# Changing a nanobody's interface with a bacterial SDR oxidoreductase

The target was a bacterial oxidoreductase of the short-chain dehydrogenase/reductase (SDR) family, possibly a single domain of it. The modelled site lay mostly across helices and neighbouring loops. All binding outcomes and structures here came from computation, and none was measured.

Target sequence: MKVAFVSGNSKGIGRSITLRLISKGYLVPIHYRSSEKEARELKEYILKTYQIELPTIKADLMIIDEVKRLSNFIIENYGFIDVLVNNVGDYLYKNILELSIEEWNYIINSNLNTAFNLTQSLLSFIKRRIVFMGFAGTDKVKAYPFTTAYNVAKTGLLIYAKSLAKMLASKNITVNVIGVGVAENSITKPINEIPMKRTAKLEEICDLLEFLISEKADYITGQLIEISGAWKL

Starting nanobody: EVQLVESGGGLVQPGGSLRLSCAASGGDSSSYEFGWFRQAPGKEREFVAAINWDFGLQAYADSVKGRFTISADNSKNTAYLQMNSLKPEDTAVYYCAKLRPARYSDWGQGTLVTVSS

Numbering is sequential along each chain. The site centred on target I75 through F80, together with F125 and K127.

## Candidate 1: A50L/L99I/R100I

Binder A50 in CDR2 rested against target F80, while L99 and R100 in CDR3 grazed target G79 and Y78, respectively. The candidate ranked far worse than the start, which remained the running best. No reliable pose emerged, so contacts could not explain the drop.

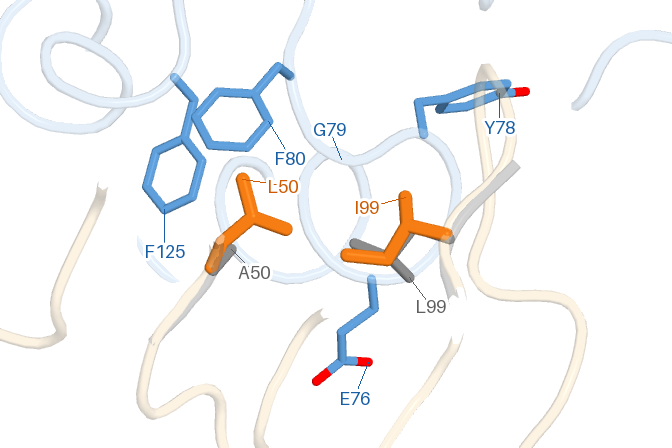
A50L/L99I overlaid on the earlier pose near target E76, Y78, F80 and F125, with old side chains gray, new ones orange and target residues blue. Here and below, any dashes link polar atoms that lie close in one sampled model; the text counts only contacts that most of the models share.

## Candidate 2: A50L/L99I/A102N

The same changes at binder 50 and 99 came with one at CDR3 A102, which had brushed target M1, L27, N77 and Y78. Computed binding went up, making this the running best.

Binder L50 reached target G79, F80 and F125, and I99 lay against target E76 and Y78. Binder S105 gained a hydrogen bond to the target E76 backbone, although binder E33 lost its salt bridge to target K127. Fuller hydrophobic packing may have outweighed that loss, but no single change was isolated.

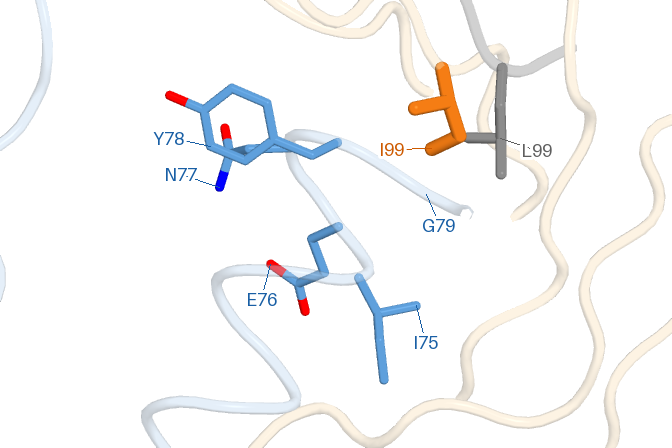
L99I beside target I75 through G79.

## Candidate 3: E33F/N52D

Binder E33 in CDR1 had hydrogen-bonded to the backbone of target F80, a residue that CDR2 N52 also contacted. The pair was predicted to improve binding and was carried forward.

Binder F33 covered target Y78, G79 and F80, while D52 added a salt bridge to target K127. Binder N102 gained hydrogen bonds to target Y78 and the backbones of E53 and N77. The changes plausibly complemented each other, putting a ring on the aromatic patch and an acid beside the lysine.

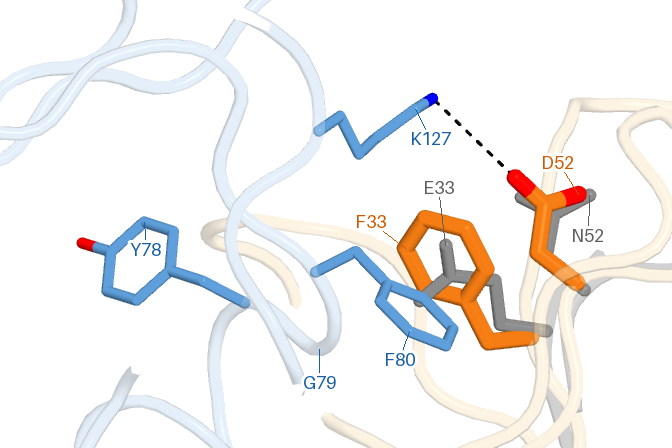
E33F/N52D with target Y78, G79, F80 and K127.

## Candidate 4: W53P/R100I/S105A

Binder W53 in CDR2 had no stable target contact, R100 skimmed target N77, and CDR3 S105 hydrogen-bonded to the target E76 backbone. Computed binding fell sharply, and the set was dropped. With no dependable pose, altered loop shape was only one possible explanation.

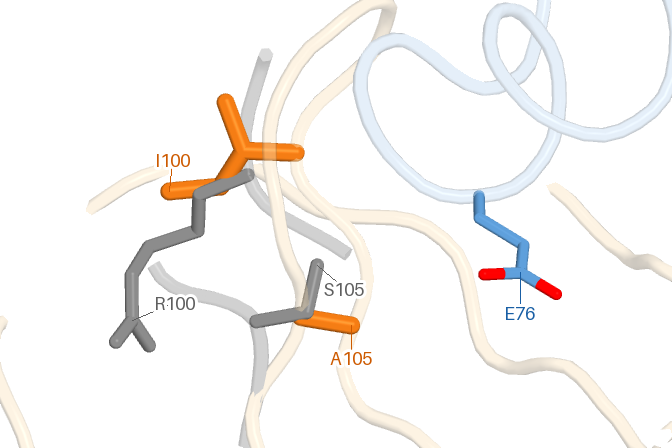
R100I/S105A overlaid on the earlier pose beside target E76.

## Candidate 5: A59G/P101I/S105R

Binder A59 in CDR2 sat against target F80, S124 and F125, CDR3 P101 met target V3 and Y78, and S105 held its hydrogen bond. This candidate ranked far below the running best and could not be placed reliably. Adding glycine and removing proline may have loosened two contact points.

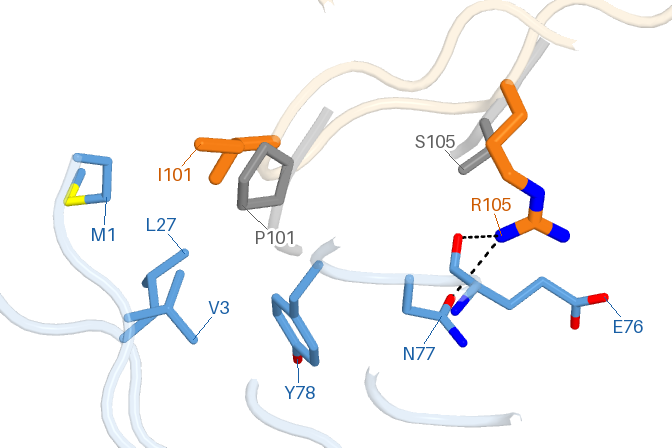
P101I/S105R near target V3, L27, E76 and Y78.

## Candidate 6: S29F/I51L/Q58T

Binder S29 in CDR1 made no lasting contact, while I51 and Q58 in CDR2 only grazed target F80. Computed binding was essentially unchanged, so the running best stayed. The replacements were just as peripheral, which probably explained the result.

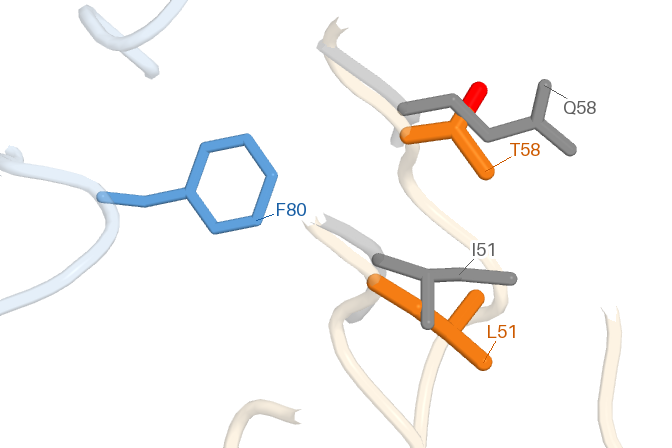
Q58T/I51L beside target F80.

## Candidate 7: I51L/R100I

Binder I51 and R100 lightly touched target F80 and N77, respectively. The candidate ranked about level with the running best and was not kept. Both contacts remained marginal. R100I was thus tolerated here, making it hard to blame alone for candidates 1 and 4.

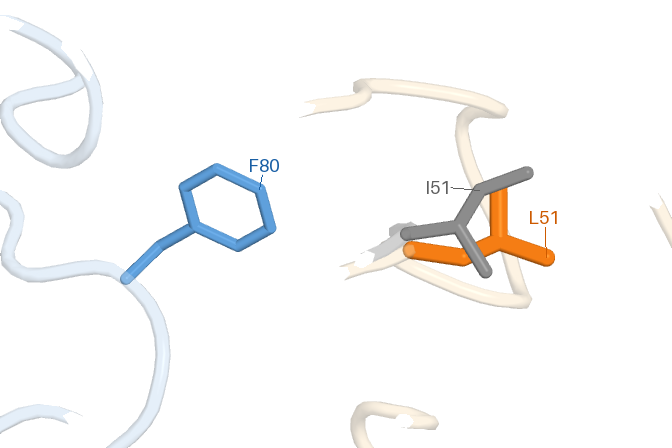
I51L next to target F80.

## Candidate 8: L50A/I99R/N102L

Binder L50 contacted target G79, F80 and F125, I99 lay along target E76 to Y78, and N102 hydrogen-bonded to target E53, N77 and Y78. These changes were expected to reduce affinity greatly and were discarded. No trustworthy pose resulted, but lost packing, a new charge and lost side-chain hydrogen bonding could each have contributed.

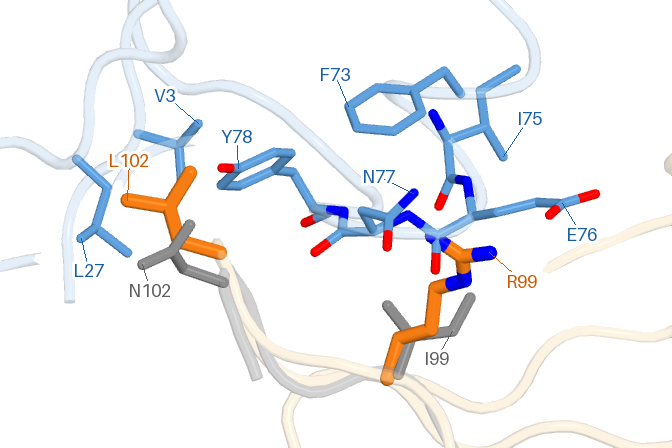
I99R/N102L overlaid on the earlier pose near target L27, E76, N77 and Y78.

## Candidate 9: F33V/D52N/I99M

Binder F33 covered target Y78 to F80, D52 paired with target K127, and I99 met target E76 to Y78. Computed binding dropped steeply, leaving the running best in place. The pose was uncertain. Shrinking the ring to valine and neutralizing the acid probably undid candidate 3's gains, with methionine's role unresolved.

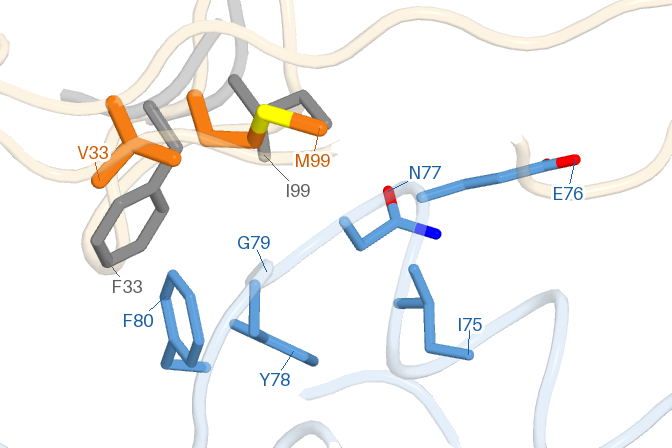
I99M/F33V along target I75 through F80.

## Candidate 10: S31N/I51L/W53P

Neither binder S31 in CDR1 nor W53 contacted the target consistently, and I51 brushed target F80. The candidate ranked better and became the running best.

Binder N31 just reached target M1, L51 stayed marginal, and P53 made no stable contact. The contacts did not explain the gain, though an effect on loop conformation was possible.

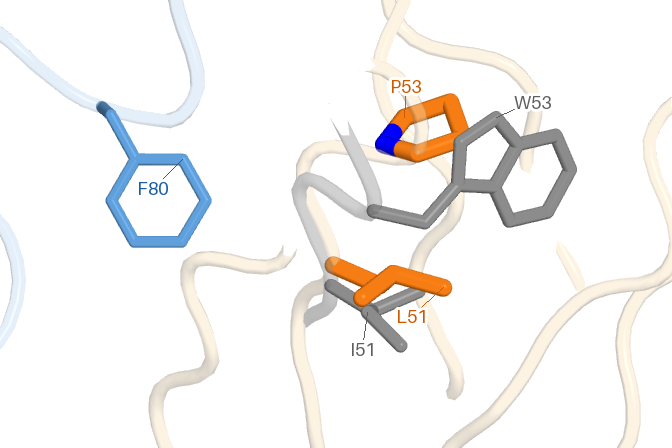
I51L/W53P with target F80.

## Candidate 11: F33M/L57W/I99V

Binder F33 and I99 together spanned target E76 to F80, and CDR2 L57 leaned on target F80 and K127. The set was predicted to impair binding and was not adopted.

Binder M33 lost target Y78 and V99 lost target N77, while W57 kept leucine's partners. Thinner coverage of this stretch was a likely cause.

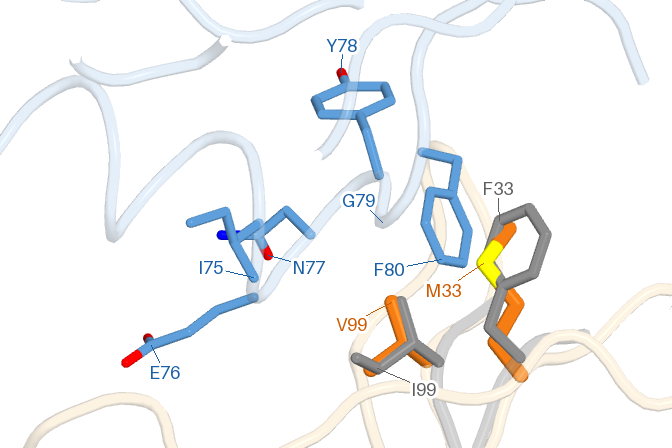
I99V/F33M beside target I75 through F80.

## Candidate 12: F55I/Y104P/S105A

Binder F55 in CDR2 and Y104 in CDR3 lacked persistent contacts, while S105 still bonded to the target E76 backbone. Computed binding rose, and all three changes were kept.

Binder I55 grazed target K127, A105 grazed target E76, and P104 had no stable partner. Both the hydrogen bond and binder I99's packing against target Y78 were lost, so contacts did not account for the improvement. Proline may have steadied CDR3.

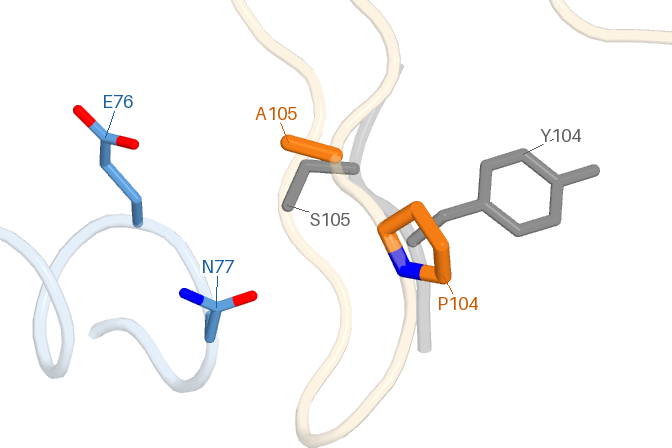
S105A/Y104P near target E76 and N77.

## Candidate 13: L50A/L51I/N102L

Binder L50 lay against target G79, F80 and F125, L51 skimmed target F80, and N102 bonded to target E53, N77 and Y78. The candidate ranked far worse and was set aside.

Binder A50 retained only target F80, and I51 stayed marginal. Binder L102 kept target L27 but lost all the hydrogen bonds. The losses at 50 and 102 probably drove the decline, in unknown shares.

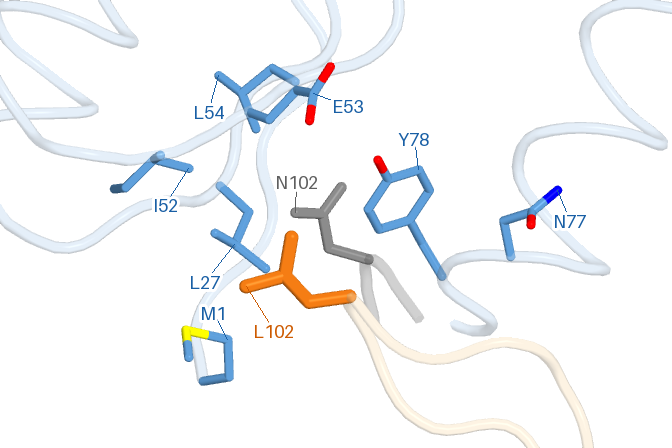
N102L among target L27, E53, N77 and Y78.

## Candidate 14: L50A/I99K/N102L

Binder L50 and N102 began with those same contacts, and I99 rested on target E76. The combination was predicted to impair binding severely and was not kept. It gave no credible pose. Any attraction between lysine and target E76 apparently could not offset the other changes.

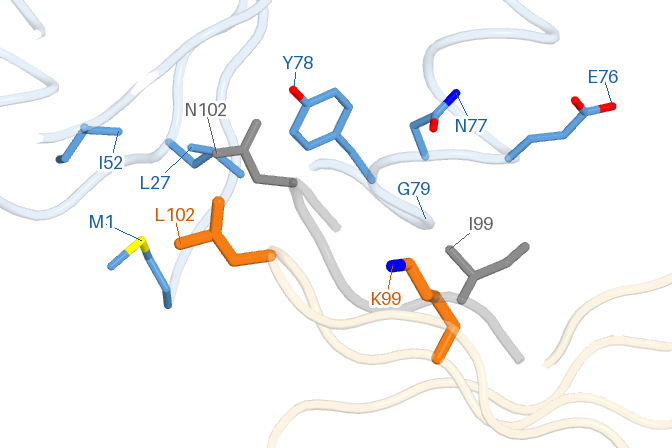
N102L/I99K near target L27, E76, N77 and Y78.

## The final design

Candidate 12 was the best overall and ranked far better than the start, with a confidently predicted interface. It carried S31N/E33F/A50L/I51L/N52D/W53P/F55I/L99I/A102N/Y104P/S105A.

Final sequence: EVQLVESGGGLVQPGGSLRLSCAASGGDSSNYFFGWFRQAPGKEREFVALLDPDIGLQAYADSVKGRFTISADNSKNTAYLQMNSLKPEDTAVYYCAKIRPNRPADWGQGTLVTVSS

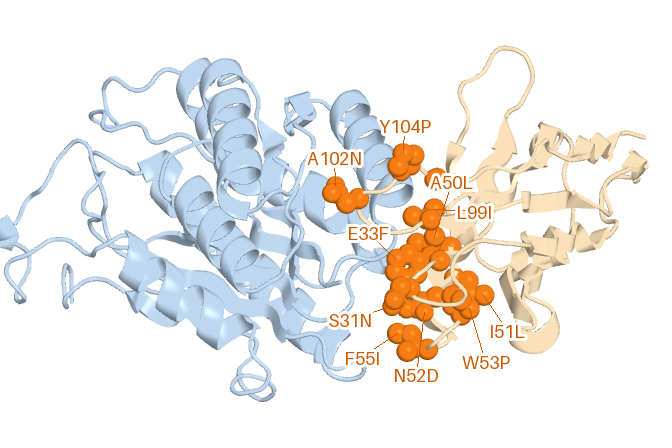
The final complex, with the target pale blue, the binder pale orange and side chains that differ from the start as orange spheres.

## What this target wants from a binder

The predictions favored hydrophobic coverage of target Y78, G79, F80 and F125, using an aromatic ring at binder 33 and leucine at 50, supported by binder F47, L57, A59 and P101. Binder I99 packed against target E76 alongside framework F37 and W107, while framework R45 supplied a salt bridge. They also favored two polar anchors: an acid at binder 52 for target K127, and asparagine at binder 102 for target E53, N77 and Y78.

The predictions disfavored sets that shrank binder 33 or 50, put leucine at 102 or replaced I99, although none of these changes was tested alone. Peripheral positions depended on context: W53P, R100I and S105A ranked far worse together, yet each appeared in a level or better candidate.